The starting design was a 126-residue nanobody modelled against tungsten formylmethanofuran dehydrogenase from an unclassified Planctomycetota bacterium, possibly a single domain of it. It sat with all three CDRs and a framework residue on a largely hydrophobic face.

Target: MARVSIAVGLCKGCELCIPFCPHDSLTMSRHLNEHGLPTVYFKEDHPCSGCKYCAVMCPEAAIEIFK

Starting nanobody: QVQLQESGGGLVMTGGSLRLSCAVSGRIDDHWIMAWFRQAPGKEREFVSGMMLINGRTYSADSVKDRFTISRDKTKNTVYLQMNSLKPEDTAVYYCAAVDVSDVDYRPVGFYFAYWGQGTQVTVSS

Predicted starting complex, target first:
Amino acid sequence: MARVSIAVGLCKGCELCIPFCPHDSLTMSRHLNEHGLPTVYFKEDHPCSGCKYCAVMCPEAAIEIFK
Amino acid sequence: QVQLQESGGGLVMTGGSLRLSCAVSGRIDDHWIMAWFRQAPGKEREFVSGMMLINGRTYSADSVKDRFTISRDKTKNTVYLQMNSLKPEDTAVYYCAAVDVSDVDYRPVGFYFAYWGQGTQVTVSS
């Protein structure tokens, strides 16, 4: 079972990764990172297949997939 | 071994429409993302619209969401960008891009699209 790690310090809240998750497992957090930006987070109890669509779409390379 | 060739750019008046084409040479499968990017003079390249081939889901940037539509003709191996209600700020070189997500074995750095076309100029005059 795969999991997603988001480097909240790198994420700039562009939201491009969200629609490119085929399981709709990503959403925006209300938490602000150290730069004052909202970030994306992985929804609890949602699946991750390790497909890497979200990581490819992240311009900041803030998303890492663990298998 | 995929090549992308854009066409359909040109000069158009504000409020007009254009359809860009991206002819794909080579084999693309369900694991691919196809996308359009654009780059205006003095600006960074930006995402415009993309499609996941596995389920046909599309997404367009907020600045063009109601005006631009990405689509695909599988029989012609061609991806399109229909651009309606064009504005002067849409003036840019438009690029077709593609990536096989199954081939990404390492952490990407920025937008990781392995294949890019040469670009086609779109100019929207007032």

Numbering is sequential along each chain. Binder I33, F47, M52 and Y59 covered a patch formed by target L16, P19, F20, Y53 and M57, with binder R57 forming a salt bridge to target D24. CDR3 lay along the target helix around V56. All structures and binding outcomes here came from computation, not experiment. Each variant was built on the baseline, the best design up to that point, and compared with it.

The first variant was Y59→E/F113→L. Binder Y59 had rested on target L16, P19 and F20, and binder F113 on target M57. The pair was predicted to diminish binding and was dropped. No reliable pose emerged. A carboxylate may suit this nonpolar patch, near target E15, poorly, though either mutation could have been responsible.

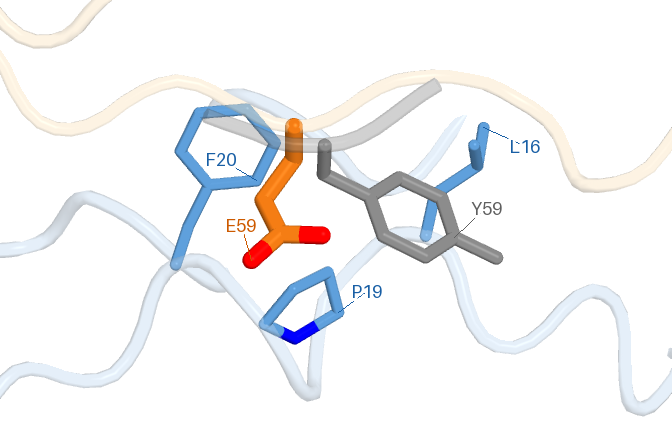
Y59→E beside target L16, P19 and F20, with the old side chain gray, the new one orange and target residues blue. Here and below, any dashes link polar atoms that lie close in one sampled model; the discussion ignores those that don't recur across predictions.

T58→S/Y59→R replaced the same tyrosine and its neighbor, which had no lasting target contact. Predicted binding was improved, and this became the baseline. Binder R59 kept contact with target P19 and F20 and hydrogen-bonded to the backbone of target E15, while binder S58 stayed uninvolved. Arginine plausibly fits because it offers both a nonpolar stem and a hydrogen-bonding tip.

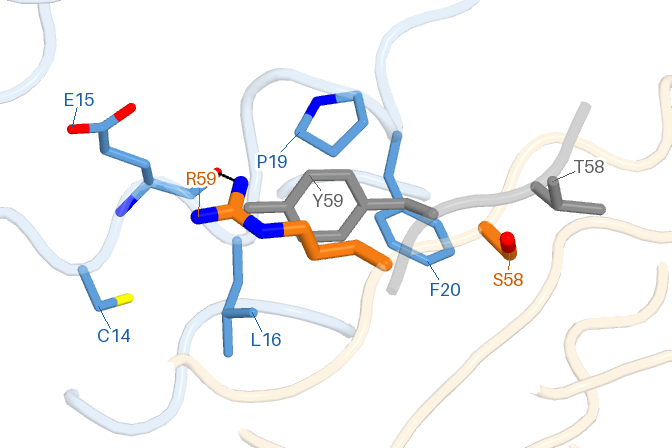
T58→S/Y59→R with target E15, L16, P19 and F20.

R59→Y/S102→R/D105→Y restored the tyrosine and altered CDR3, where binder S102 made a backbone hydrogen bond to target K52 and binder D105 grazed that lysine. The variant was predicted to bind far worse, had no dependable placement and was discarded. Since the starting design had docked with tyrosine there, the reversal alone seems an insufficient explanation.

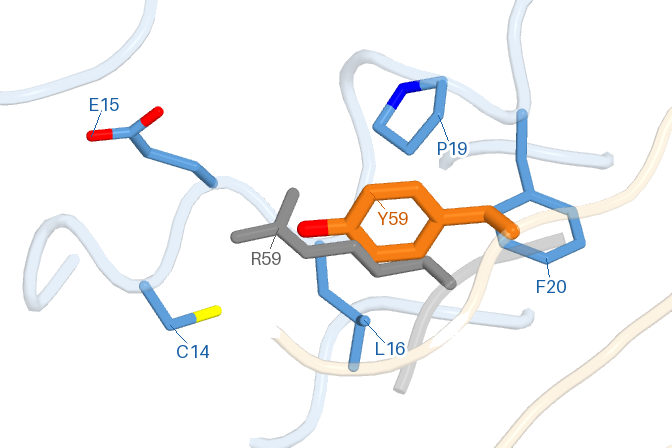
R59→Y with target E15, L16, P19 and F20.

In D30→F/G50→R, binder D30 had a backbone hydrogen bond to target Y53, and binder G50 lay just within reach of target F20. A much weaker binder was expected, so the baseline stood. The complex could not be modelled with confidence, perhaps because a long, charged side chain crowded the glycine's small, hydrophobic space.

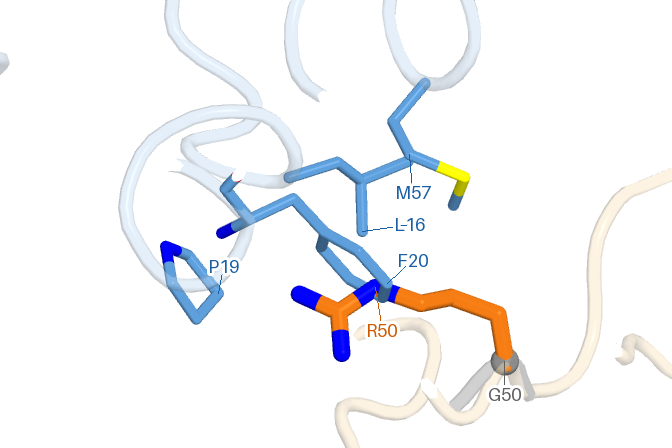
G50→R, overlaid on the baseline pose, with target L16, P19, F20 and M57.

I33→P/V109→R/F111→A changed binder I33, nestled among target F20, Y53, V56 and M57; binder V109, which brushed target A61; and binder F111, against target L16, M57 and P59. Predicted binding was sharply reduced, and none was kept. No convincing pose remained, possibly because two hydrophobic anchors were lost together.

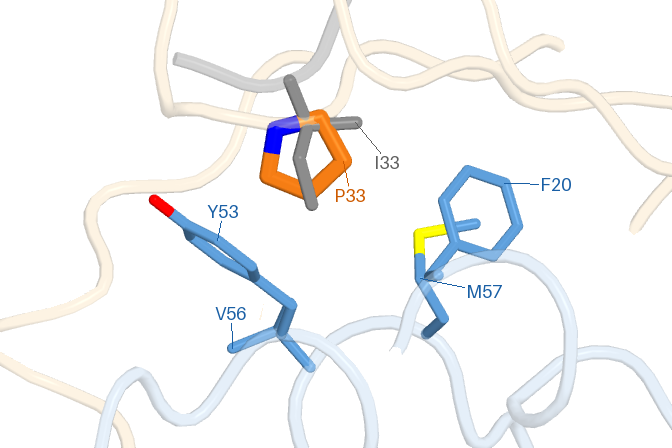
I33→P with target F20, Y53, V56 and M57.

G50→S/Y106→I revisited the glycine near target F20. Binder Y106 had lain against target K52, I65 and K67, sharing a backbone hydrogen bond with I65. This variant was predicted to bind much more weakly and was set aside. Its placement was uncertain, and the contacts did not reveal which mutation was at fault.

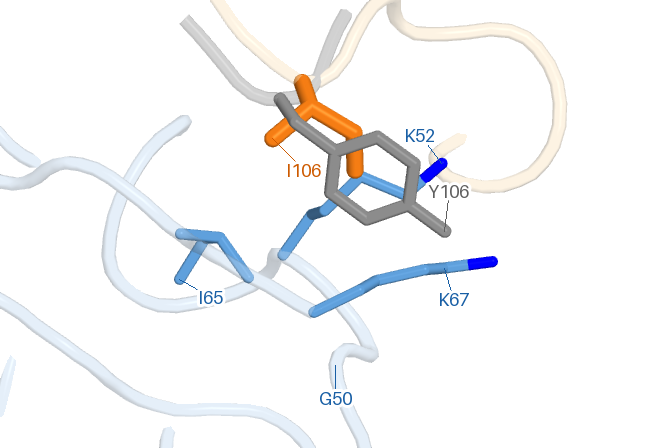
Y106→I with target G50, K52, I65 and K67.

Y106→N changed that tyrosine alone, at its site on the target's I65 strand. Predicted binding was essentially unchanged, and the baseline kept tyrosine. The asparagine only skimmed target K52, E64, I65 and K67, and binder V101 lost a hydrogen bond to target K52. The ring's contacts were apparently dispensable.

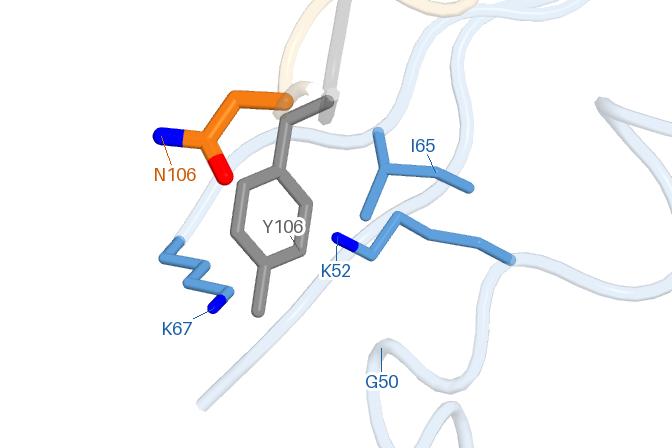
Y106→N with target G50, K52, I65 and K67.

G50→A/S102→R/F111→L combined the binder positions near target F20, bonded to target K52, and resting on target L16, M57 and P59, respectively. The set was predicted to boost binding and was carried forward. Binder A50 met target F20 and M57, and binder R102 kept the backbone bond. Binder L111 retained target M57 and P59 and gained a backbone hydrogen bond with target V56. A methyl group may have filled a gap that suited neither serine nor arginine, though no mutation was isolated.

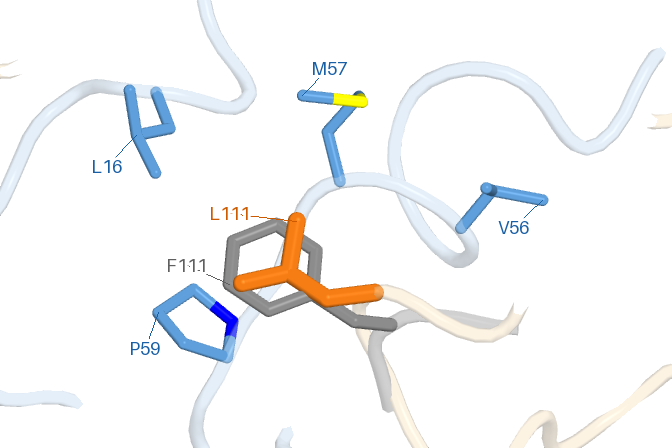
F111→L with target L16, V56, M57 and P59.

R107→Y replaced a binder arginine that lay against target E64 and formed a salt bridge with it. The variant was predicted to bind worse and was not retained. The tyrosine contacted target K52 and I65 and hydrogen-bonded to K52, while binder R102 lost its own bond to that lysine. These new contacts probably failed to repay the lost charge pair.

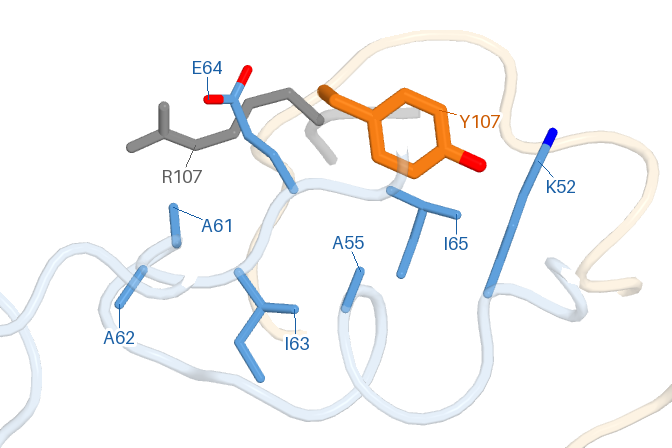
R107→Y with target K52, A61, E64 and I65.

I33→Y/R57→W enlarged the isoleucine amid target F20, Y53, V56 and M57 and replaced the arginine bonded to target D24 and the backbone of target P19 and C21. Binding was predicted to diminish greatly, leaving the baseline in place. No trustworthy pose was found. Crowding and the missing positive charge were both plausible causes.

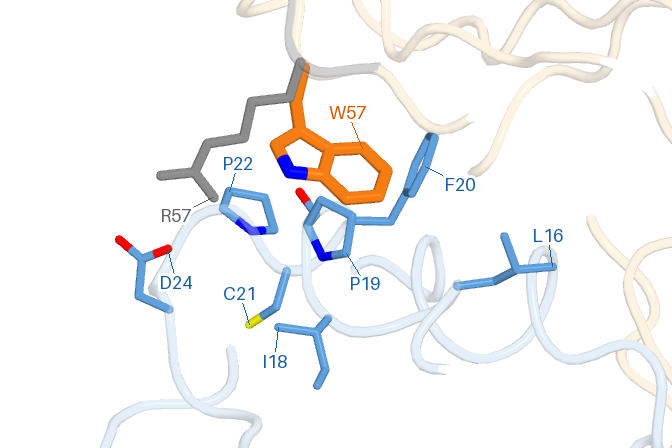
R57→W, overlaid on the baseline pose, with target P19, F20, C21, P22 and D24.

In S58→N/V109→I, binder S58 had lightly touched target F20, and binder V109 target C58 and A61. Predicted binding stayed about level, and neither was adopted. Binder N58 grazed target P19 and F20 and binder I109 grazed target A61, so both positions seemed peripheral.

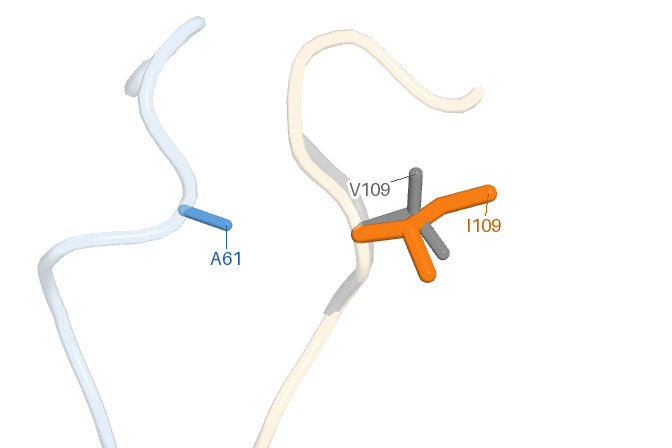
V109→I beside target A61.

M51→I/M52→W/Y106→H changed binder M51, marginally near target F20; binder M52, against target F20, P22 and Y53; and the tyrosine on the target's I65 strand. The result was expected to be a far weaker binder and was dropped. It lacked a credible pose. Rigid tryptophan may not have fitted where flexible methionine did, but the other mutations could also have contributed.

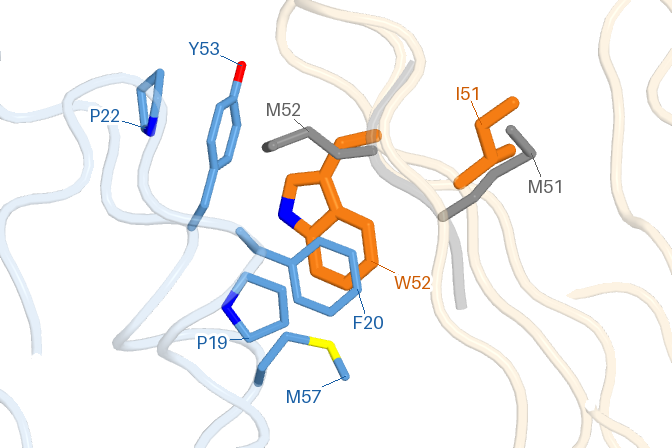
M51→I/M52→W with target P19, F20, P22, Y53 and M57.

V99→R/V104→G altered two binder valines: V99 brushed target V56, while V104 rested on it and made a backbone hydrogen bond to target K52. Predicted binding was reduced, so both valines stayed. Binder R99 reached target V56, but binder G104 disengaged, and binder R102 and Y106 lost their backbone bonds. Glycine may have loosened the loop.

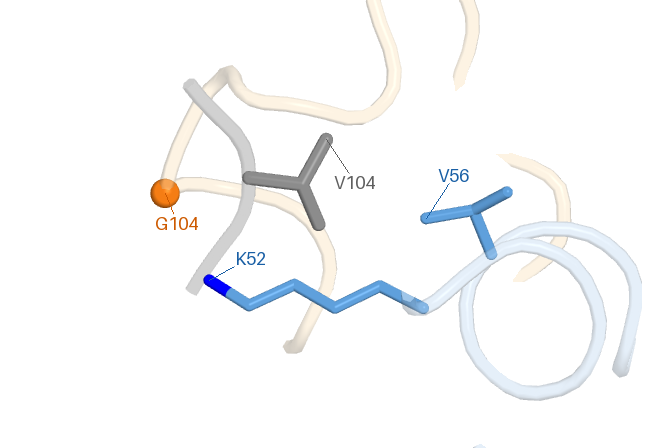
V104→G with target K52 and V56.

I54→L changed a binder residue that only grazed target Y53. It was predicted to bind more tightly and became the baseline. The leucine settled against target P22, and binder R57 gained contact with target P19. Branching farther from the backbone probably helped the side chain reach the proline ring.

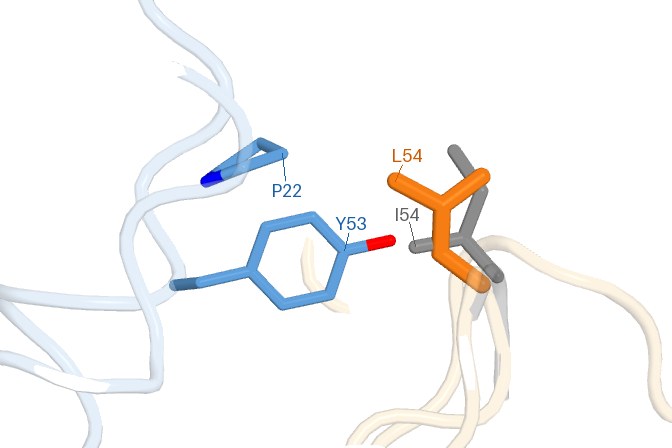
I54→L with target P22 and Y53.

In R57→K/D105→S/G110→A, binder R57 had engaged target P19, C21 and D24. Binder D105 skimmed target K52, and binder G110 target A55, V56, C58 and A61. The combination was predicted to bind more weakly and was discarded. Binder S105 remained marginal and binder A110 met target P59 and A61, but binder K57 kept only the salt bridge. Charge alone may not replace arginine's hydrogen bonding and packing.

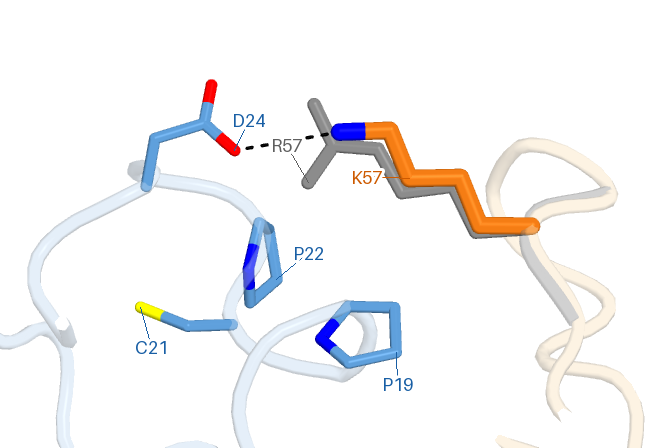
R57→K with target P19, C21, P22 and D24.

D30→W/Y106→R replaced the aspartate backbone-bonded to target Y53 and the tyrosine against target K52, I65 and K67. This was expected to be a stronger binder and took over as baseline. Both positions kept their backbone bonds, and binder R106 now lay against target E64 and F66, forming a salt bridge with E64. That charge pair, unavailable to the other residues tried there, was a likely contributor, although the tryptophan's share was not separated.

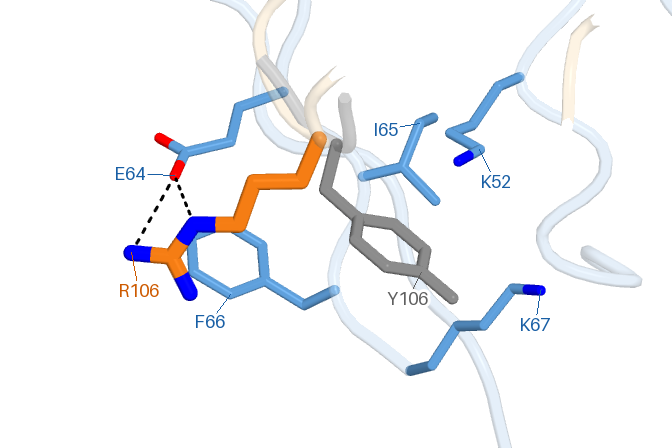
Y106→R with target K52, E64, I65, F66 and K67.

V104→F enlarged the binder valine that rested on target K52 and V56 and hydrogen-bonded to K52. It was predicted to diminish binding and was not kept. The phenylalanine held that bond and reached target A55, and the loop gained contacts around target P59. However, binder V101 and R106 lost their backbone bonds to target K52 and I65, respectively, suggesting that the ring displaced CDR3.

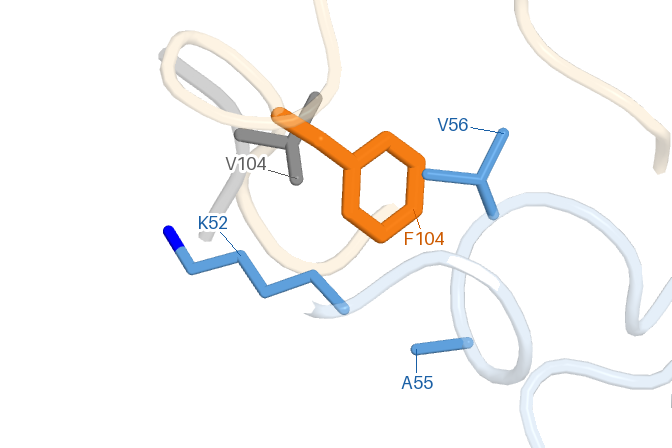
V104→F with target K52, A55 and V56.

The best design overall carried D30→W/G50→A/I54→L/T58→S/Y59→R/S102→R/Y106→R/F111→L. It was predicted to bind far better than the start, with moderate confidence in its modelled interface.

Final nanobody: QVQLQESGGGLVMTGGSLRLSCAVSGRIDWHWIMAWFRQAPGKEREFVSAMMLLNGRSRSADSVKDRFTISRDKTKNTVYLQMNSLKPEDTAVYYCAAVDVRDVDRRPVGLYFAYWGQGTQVTVSS

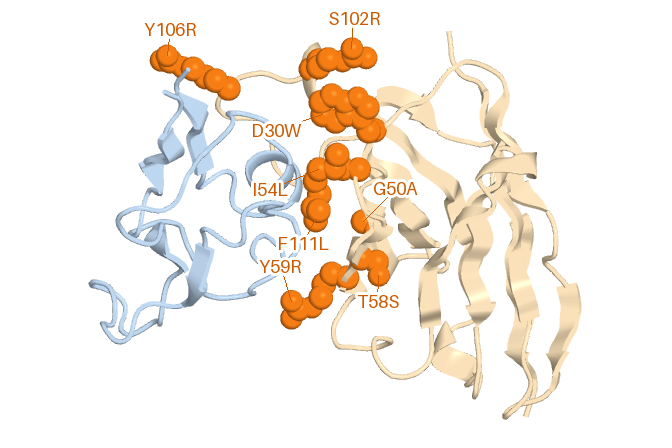
The final complex, with the target pale blue, the binder pale orange and mutated side chains as orange spheres.

The predictions favored a closely fitted hydrophobic center over target F20, P22, Y53, V56 and M57. On the binder, that meant I33 and F47, a small alanine at 50, flexible methionine at 52, and leucines at 54 and 111. Valine at binder 104 did better than a smaller or larger residue, probably by preserving CDR3's backbone bonds to the target.

Around that center, the predictions favored binder arginines: R57 for target D24 and the C21 backbone, R59 for the target E15 backbone, and R106 and R107 beside target E64. They disfavored replacing R57 or R107 and, less certainly because mutations were combined, an acid at binder 59, polar residues at 50, proline at 33, alanine at 111, and bulky rings at 33 or 52.